User: The target is a pentapeptide repeat-containing protein from Pseudonocardiaceae.

Target sequence: MTEVVNTGSTFEECTFGNVKFNASRHASAAFINCTFKRCNLFDTEFEGCKLVGSVFSECTTRPMRVRGGDWSFAVLSGLDLRNCVFRDVRMRETDLTAADCEKAEFLNVDMASAQLDRIRLVGADLRGSDISALNPLNAEVKGAIIGVEQAMTIAQSLGFTVR

Starting binder: GLRIILILPDGAYIDSKKVTLPNPGSTLILIVPKSNFSEENEDSVVDIYDEDDNELLHIDPKGDITVSDNGNVTVEEDDDNIIITIRAR

Predicted starting complex, target first:
């Protein structure tokens, strides 16, 4: 089992295959345009990290916890993100297509222009997040928690005029 | 920046193009199980190169370790693991 303990490292255009990140902690680190293939991210924490443009495929990501930082343009499509926590993080243009985010938390997350088609948000908590890219007709949103301002955004995306 | 190449029989693989530790106090620790190394291995390798392609660390398939004497990459061992520590220059 290969493990990583990481404070402040920057990885650019790196490929990680079958690496065991389980229970690892990454603080103020960067993974720019990296590829994670078949990696174990169980119980992994990212604090203040940049994951810009990084691609995750066939990874074990439940549960994973993210606080702060920048995950813009990351590809998380099709991943099992149930019970994951994303808090106070920039996720602009992040690809979450078909991700299973049941009971996940997206709290104060900037998801502007994210790819959210077919995302499963059953019971997820979305409060404080920019969900302007969410089409509730092309997502599973049963039981998802939103605030009043987000409800107005959803109504507008469905064609209502809010006054 | 550093280049890290790791190919292990347990399936772990790292092919880094660029790894940088830009701030004082930045630390990267890699823990590699010794079970990946044996007289019967053929192709497993751990290599770390600096930006000028000087070899800082090499571990061959048998587990024999060669380390640069600069102190930025250090190697320790316990009963089960090879522990590679990389510190900012």
């Amino acid at each position: 089992m290969t493990e990583v303990v990481n404070t402040g490292s920057t990885f650019e255009e790196c490929t990680f295959g079958n690496v065991k990140f389980n229970a690892s902690r990454h603080a103020s680190a960067a993974f720019i345009n990296c590829t994670f293939k078949r990696c174990n991210l169980f119980d992994t924490e990212f604090e203040g990290c940049k994951l810009v443009g990084s691609v995750f495929s066939e990874c074990t990501t439940r549960p994973m916890r993210v606080r702060g930082g920048d995950w813009s343009f990351a590809v998380l499509s099709g991943l099992d993100l149930r019970n994951c926590v994303f808090r106070d993080v920039r996720m602009r243009e992040t690809d979450l297509t078909a991700a299973d985010c049941e009971k996940a938390e997206f709290l104060n997350v900037d998801m502007a222009s994210a790819q959210l088609d077919r995302i499963r948000l059953v019971g997820a908590d979305l409060r404080g997040s920019d969900i302007s890219a969410l089409n509730p007709l092309n997502a599973e949103v049963k039981g998802a928690i939103i605030g009043v301002e987000q409800a107005m955004t959803i109504a507008q995306s469905l064609g209502f005029t809010v006054r | 920046g550093l280049r890290i190449i790791l190919i292990l029989p347990d399936g772990a693989y790292i092919d880094s193009k660029k790894v940088t530790l830009p701030n004082p106090g930045s630390t990267l620790i890699l823990i590699v199980p010794k079970s990946n190394f044996s007289e019967e291995n053929e192709d497993s390798v751990v290599d770390i190169y600096d930006e000028d392609d000087n070899e800082l660390l090499h571990i061959d398939p048998k587990g024999d370790i060669t380390v640069s004497d600069n102190g930025n990459v250090t190697v320790e061992e316990d009963d089960d693991n090879i522990i590679i520590t990389i510190r900012a220059r």

Advisor: All structures and outcomes here are a model's predictions, plausible but untested by experiment.

User: Binder Leu21 grazes target Gly8 and Ser9, and binder Leu28 rests against target Phe11. How does L21K/L28W affect the bound state?

Advisor: It is predicted to be greatly destabilised, with no reliable pose, so the starting design remains the incumbent. Tryptophan may be too bulky, or lysine's charge poorly accommodated; this mutant cannot separate the two.

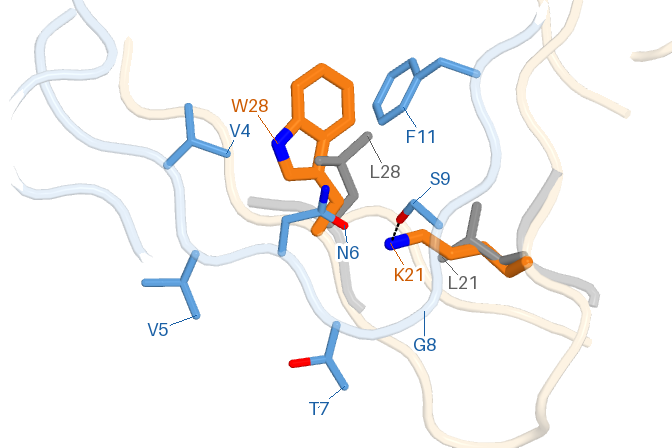
L21K/L28W near target Gly8, Ser9 and Phe11, with old side chains gray, new ones orange and target residues blue. These views use one predicted model apiece and draw its polar contacts as dashes; the text counts only contacts that most of the models share.

User: Binder Lys18 meets target Glu12 through backbone hydrogen bonding, packing and a salt bridge. Would K18R strengthen the grip?

Advisor: Yes, the predicted grip is stronger, and this mutant becomes the incumbent. Arg18 makes the same kinds of contact, but its broad guanidinium group may engage the carboxylate more steadily.

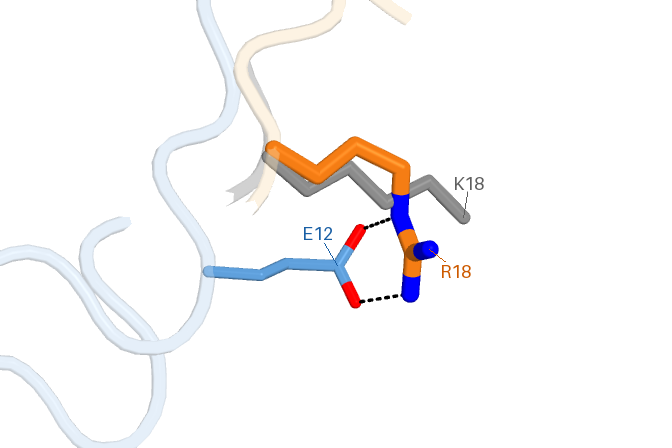
K18R beside target Glu12.

User: Binder Phe37, in a loop, has no steady target contact. Is F37Y a stronger binder than the incumbent?

Advisor: No, it is predicted to be equivalent and is not kept. Tyr37 also stays off the target, so its hydroxyl presumably gains nothing.

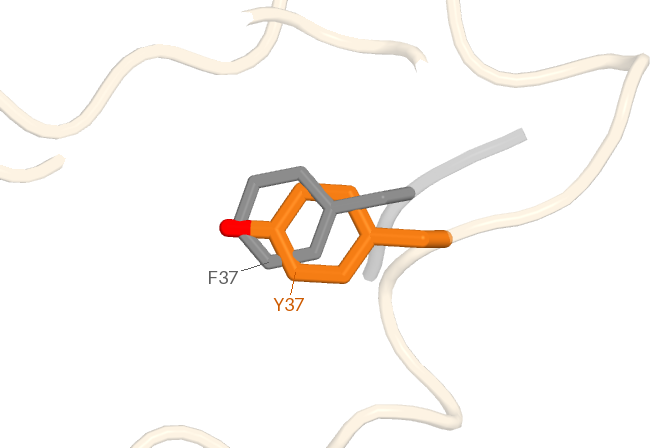
F37Y, with no target residue near enough to draw.

User: Binder Thr27 pairs its backbone with target Thr7. What does T27Q do to the bound state?

Advisor: The modelled stability is essentially unaltered, so Thr27 stays. Glutamine keeps the hydrogen bonding, which needs only main-chain atoms.

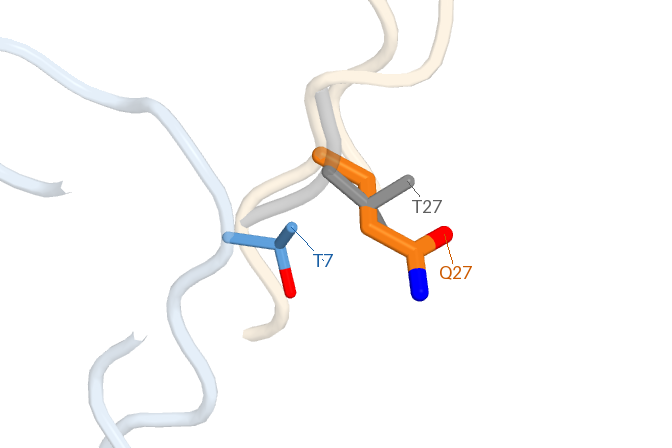
T27Q beside target Thr7.

User: Would R18K/T27Q tighten the hold, changing the binder's partners for target Glu12 and Thr7 together?

Advisor: No, the predicted hold weakens, and the incumbent stands. Both backbone pairings survive, but Lys18 lacks the salt bridge here. Since T27Q alone is neutral, losing arginine is the likely cause. Lysine does form that bridge in the starting design, so it may simply be less dependable.

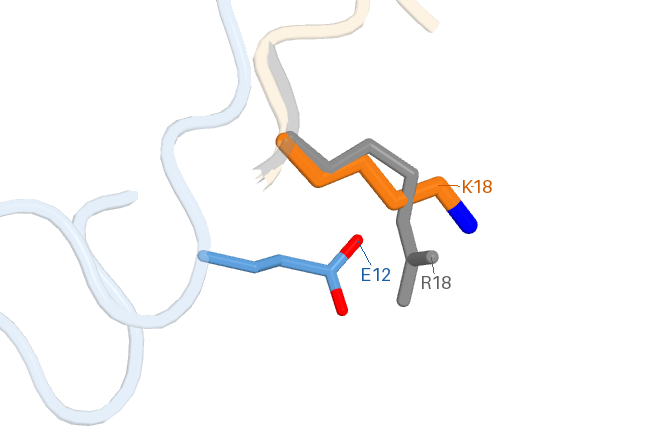
R18K beside target Glu12.

User: T27I/A88P changes the backbone partner of target Thr7 and a binder loop alanine with no steady contact. Does it beat the incumbent?

Advisor: No, predicted binding is equivalent, and neither substitution is retained. Ile27 preserves the pairing and Pro88 makes no lasting contact, again suggesting a tolerant position 27.

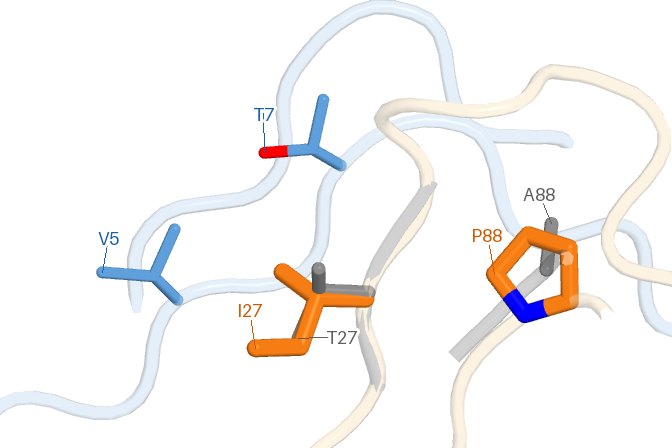
T27I/A88P, with target Val5 and Thr7.

User: Binder Ala12 brushes target Gly17 and Asn18, while binder Pro22 brushes target Gly8 and Thr10. What is the impact of A12Y/P22V?

Advisor: The complex is predicted to be destabilised, so both are dropped. Tyr12 packs against target Val19, while Val22 only skims Gly8. The added packing doesn't explain the decline; tyrosine might crowd the strand, or the loop might miss proline's rigidity.

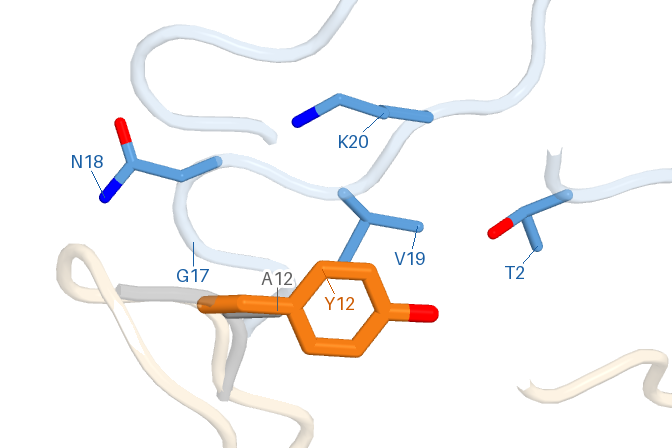
A12Y near target Gly17, Asn18 and Val19.

User: Would P22H, at that same lightly touching proline, improve the grip?

Advisor: No, computed binding stays roughly level, and Pro22 remains. His22 hydrogen-bonds to target Thr10, but exposed polar bonds often gain little over bonds to water. Proline itself appears dispensable.

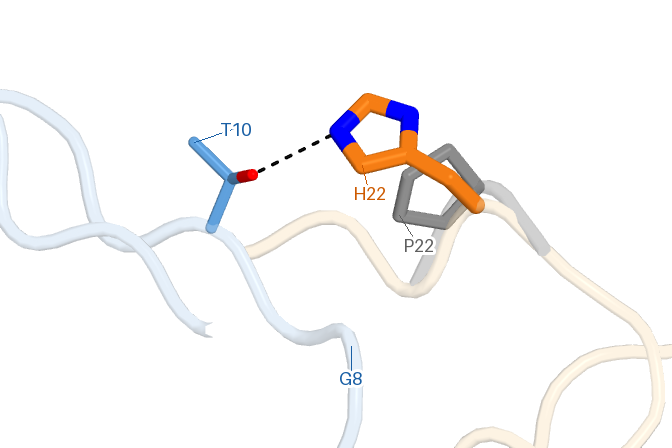
P22H near target Gly8 and Thr10.

User: Binder Ile4 has no steady contact, while binder Ser26 lies against target Gly8 and hydrogen-bonds to the backbone of Thr7. Is I4L/S26N stronger?

Advisor: No, it is predicted to match the incumbent and is set aside. Leu4 stays out of the interface, and Asn26 keeps the packing without the hydrogen bond, suggesting that bond contributes little.

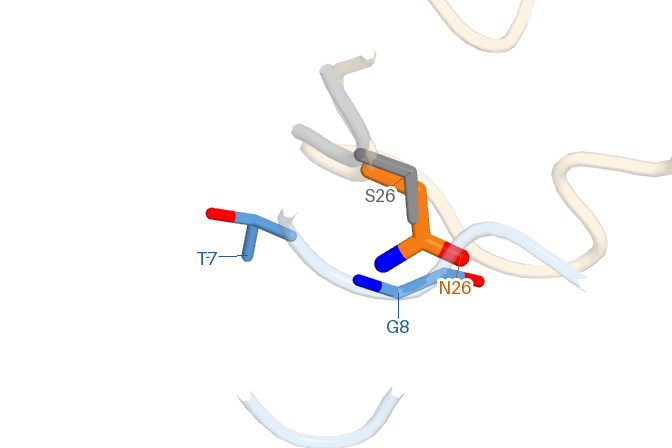
S26N beside target Thr7 and Gly8.

User: Binder Asp15 pairs its backbone with target Thr15, and binder Leu28 contacts target Phe11. How does the bound state respond to D15N/L28F?

Advisor: It is predicted to be stabilised, making this the incumbent. Asn15 keeps the pairing, Phe28 covers target Asn6 and Ser9 as well as Phe11, and binder Ser26 gains a hydrogen bond to the backbone of target Gly8. The ring plausibly fills this patch better, though removing aspartate's charge could also help.

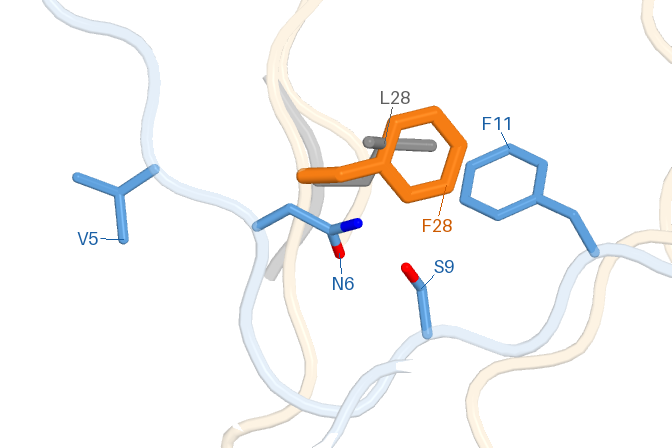
L28F among target Asn6, Ser9 and Phe11.

User: Binder Tyr13 lies over target Thr15 and Gly17, pairing backbones with the latter, and binder Ile14 contacts target Phe16 and Val19. Would Y13S/I14Q strengthen binding?

Advisor: No, predicted binding is far weaker, with no dependable pose, and the incumbent stays. A small serine and a polar glutamine probably strip away hydrophobic packing, though their shares of the loss are unknown.

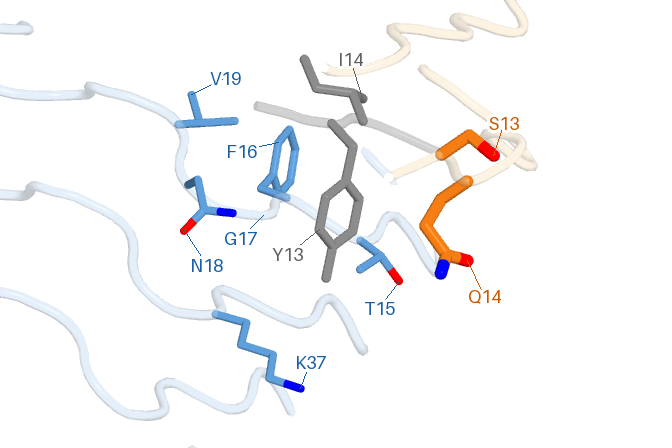
Y13S/I14Q laid onto the earlier design's pose, near target Thr15, Phe16, Gly17 and Val19.

User: Binder Arg18 pairs and salt-bridges with target Glu12, and binder Val19 sits against target Phe11. Does R18G/V19P outperform the incumbent?

Advisor: No, it is predicted to be much weaker and is discarded. Pro19 still touches Phe11, but Gly18 has no steady contact. Binder Lys17, Phe28 and Ile31 lose packing on target Glu13, Ser9 and Val4 respectively, although binder Ser26 gains a bond to the backbone of target Thr7. Flexible glycine beside proline, which lacks a backbone NH, probably disrupts the strand.

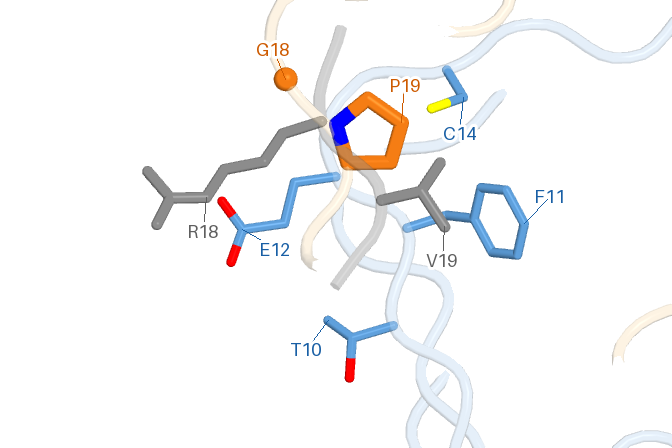
R18G/V19P near target Phe11 and Glu12.

User: Binder Lys17 packs and salt-bridges with target Glu13, and Val19 again faces target Phe11. What does K17H/V19L do to the complex?

Advisor: The model predicts destabilisation, so neither is adopted. His17 keeps the packing but not the salt bridge, probably because histidine is mostly uncharged. Leu19 still meets Phe11, yet binder Phe28 and Ile31 lose target Ser9 and Val4, so its larger side chain may also shift the fit.

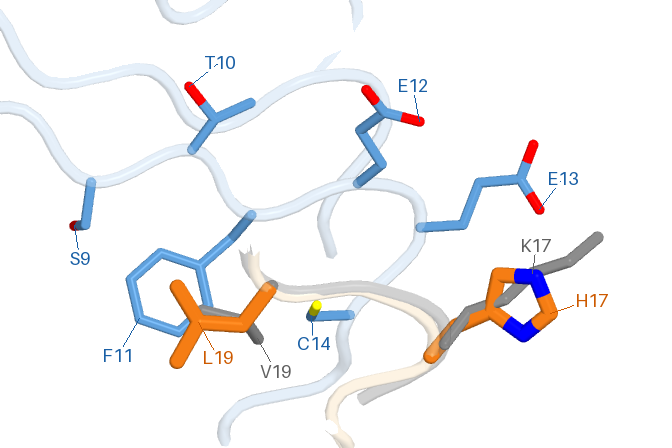
K17H/V19L near target Phe11 and Glu13.

User: Binder Asn15 and Thr27 pair their backbones with target Thr15 and Thr7. Would N15L/T27E firm up the grip?

Advisor: Yes, stronger binding is predicted, and this becomes the incumbent. Both pairings persist; binder Ile29 gains packing on target Val4, while binder Ile14 loses target Val19. These contacts don't clearly explain the gain. Leucine may suit a strand better than asparagine, but neither substitution is isolated.

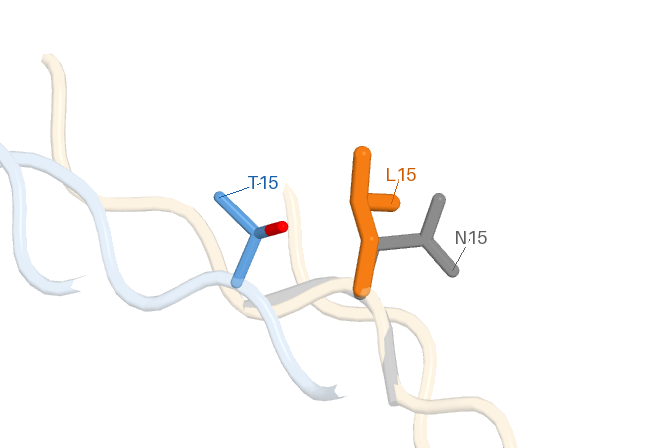
N15L beside target Thr15.

User: Binder Glu27 pairs with target Thr7, and binder Phe28 covers target Asn6, Ser9 and Phe11. Is E27L/F28H the stronger binder?

Advisor: No, it is predicted to be weaker, and the incumbent holds. Leu27 keeps the pairing. His28 retains Phe11 and hydrogen-bonds to target Glu3, but gives up Asn6 and Ser9. Binder Ile29 loses target Val4, while binder Leu6, Leu8 and Ile14 pick up target Met1. Given position 27's tolerance, the smaller, more polar ring is the likelier cause, though losing glutamate may matter.

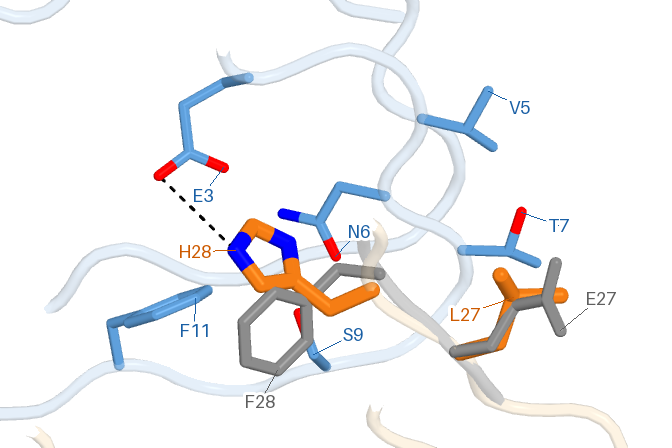
E27L/F28H near target Glu3, Asn6, Thr7, Ser9 and Phe11.

User: Which design is best overall?

Advisor: The one carrying D15L/K18R/T27E/L28F, predicted to bind far better than the start, with a confidently modelled interface.

Final binder: GLRIILILPDGAYILSKRVTLPNPGSEFILIVPKSNFSEENEDSVVDIYDEDDNELLHIDPKGDITVSDNGNVTVEEDDDNIIITIRAR

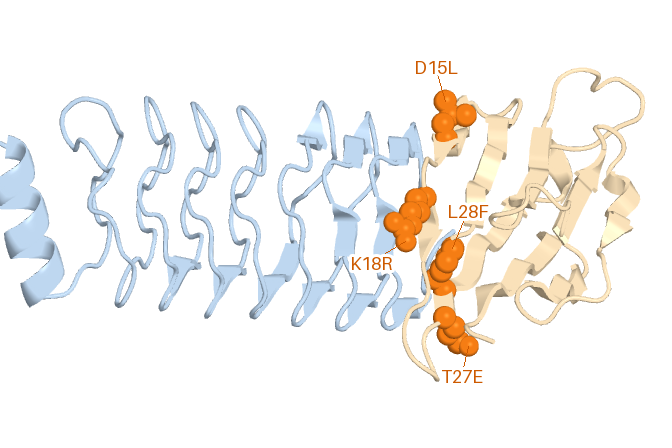
The final complex, with the target pale blue, the binder pale orange and side chains differing from the start as orange spheres.

User: What does this target want from a binder?

Advisor: The predictions favor strands that pair with the target's exposed backbone: binder positions 13, 15, 18, 20 and 27 with target Gly17, Thr15, Glu12, Thr10 and Thr7. Positions 15 and 27 accept varied side chains, with leucine and glutamate the best combination tried.

They also favor positive charge facing target Glu12 and Glu13, from Arg18 and Lys17. Hydrophobic packing comes from binder Val19 and Phe28 on target Phe11, Tyr13 over target Thr15 and Gly17, Ile14 on target Phe16, and Ile29 and Ile31 on target Val4.

The things to avoid are inferred from paired substitutions: glycine and proline at 18 and 19, small or polar residues at 13 and 14, loss of charge at 17, and histidine or tryptophan at 28. Extra bulk at 12 or 19 and lysine at 21 are also suspect.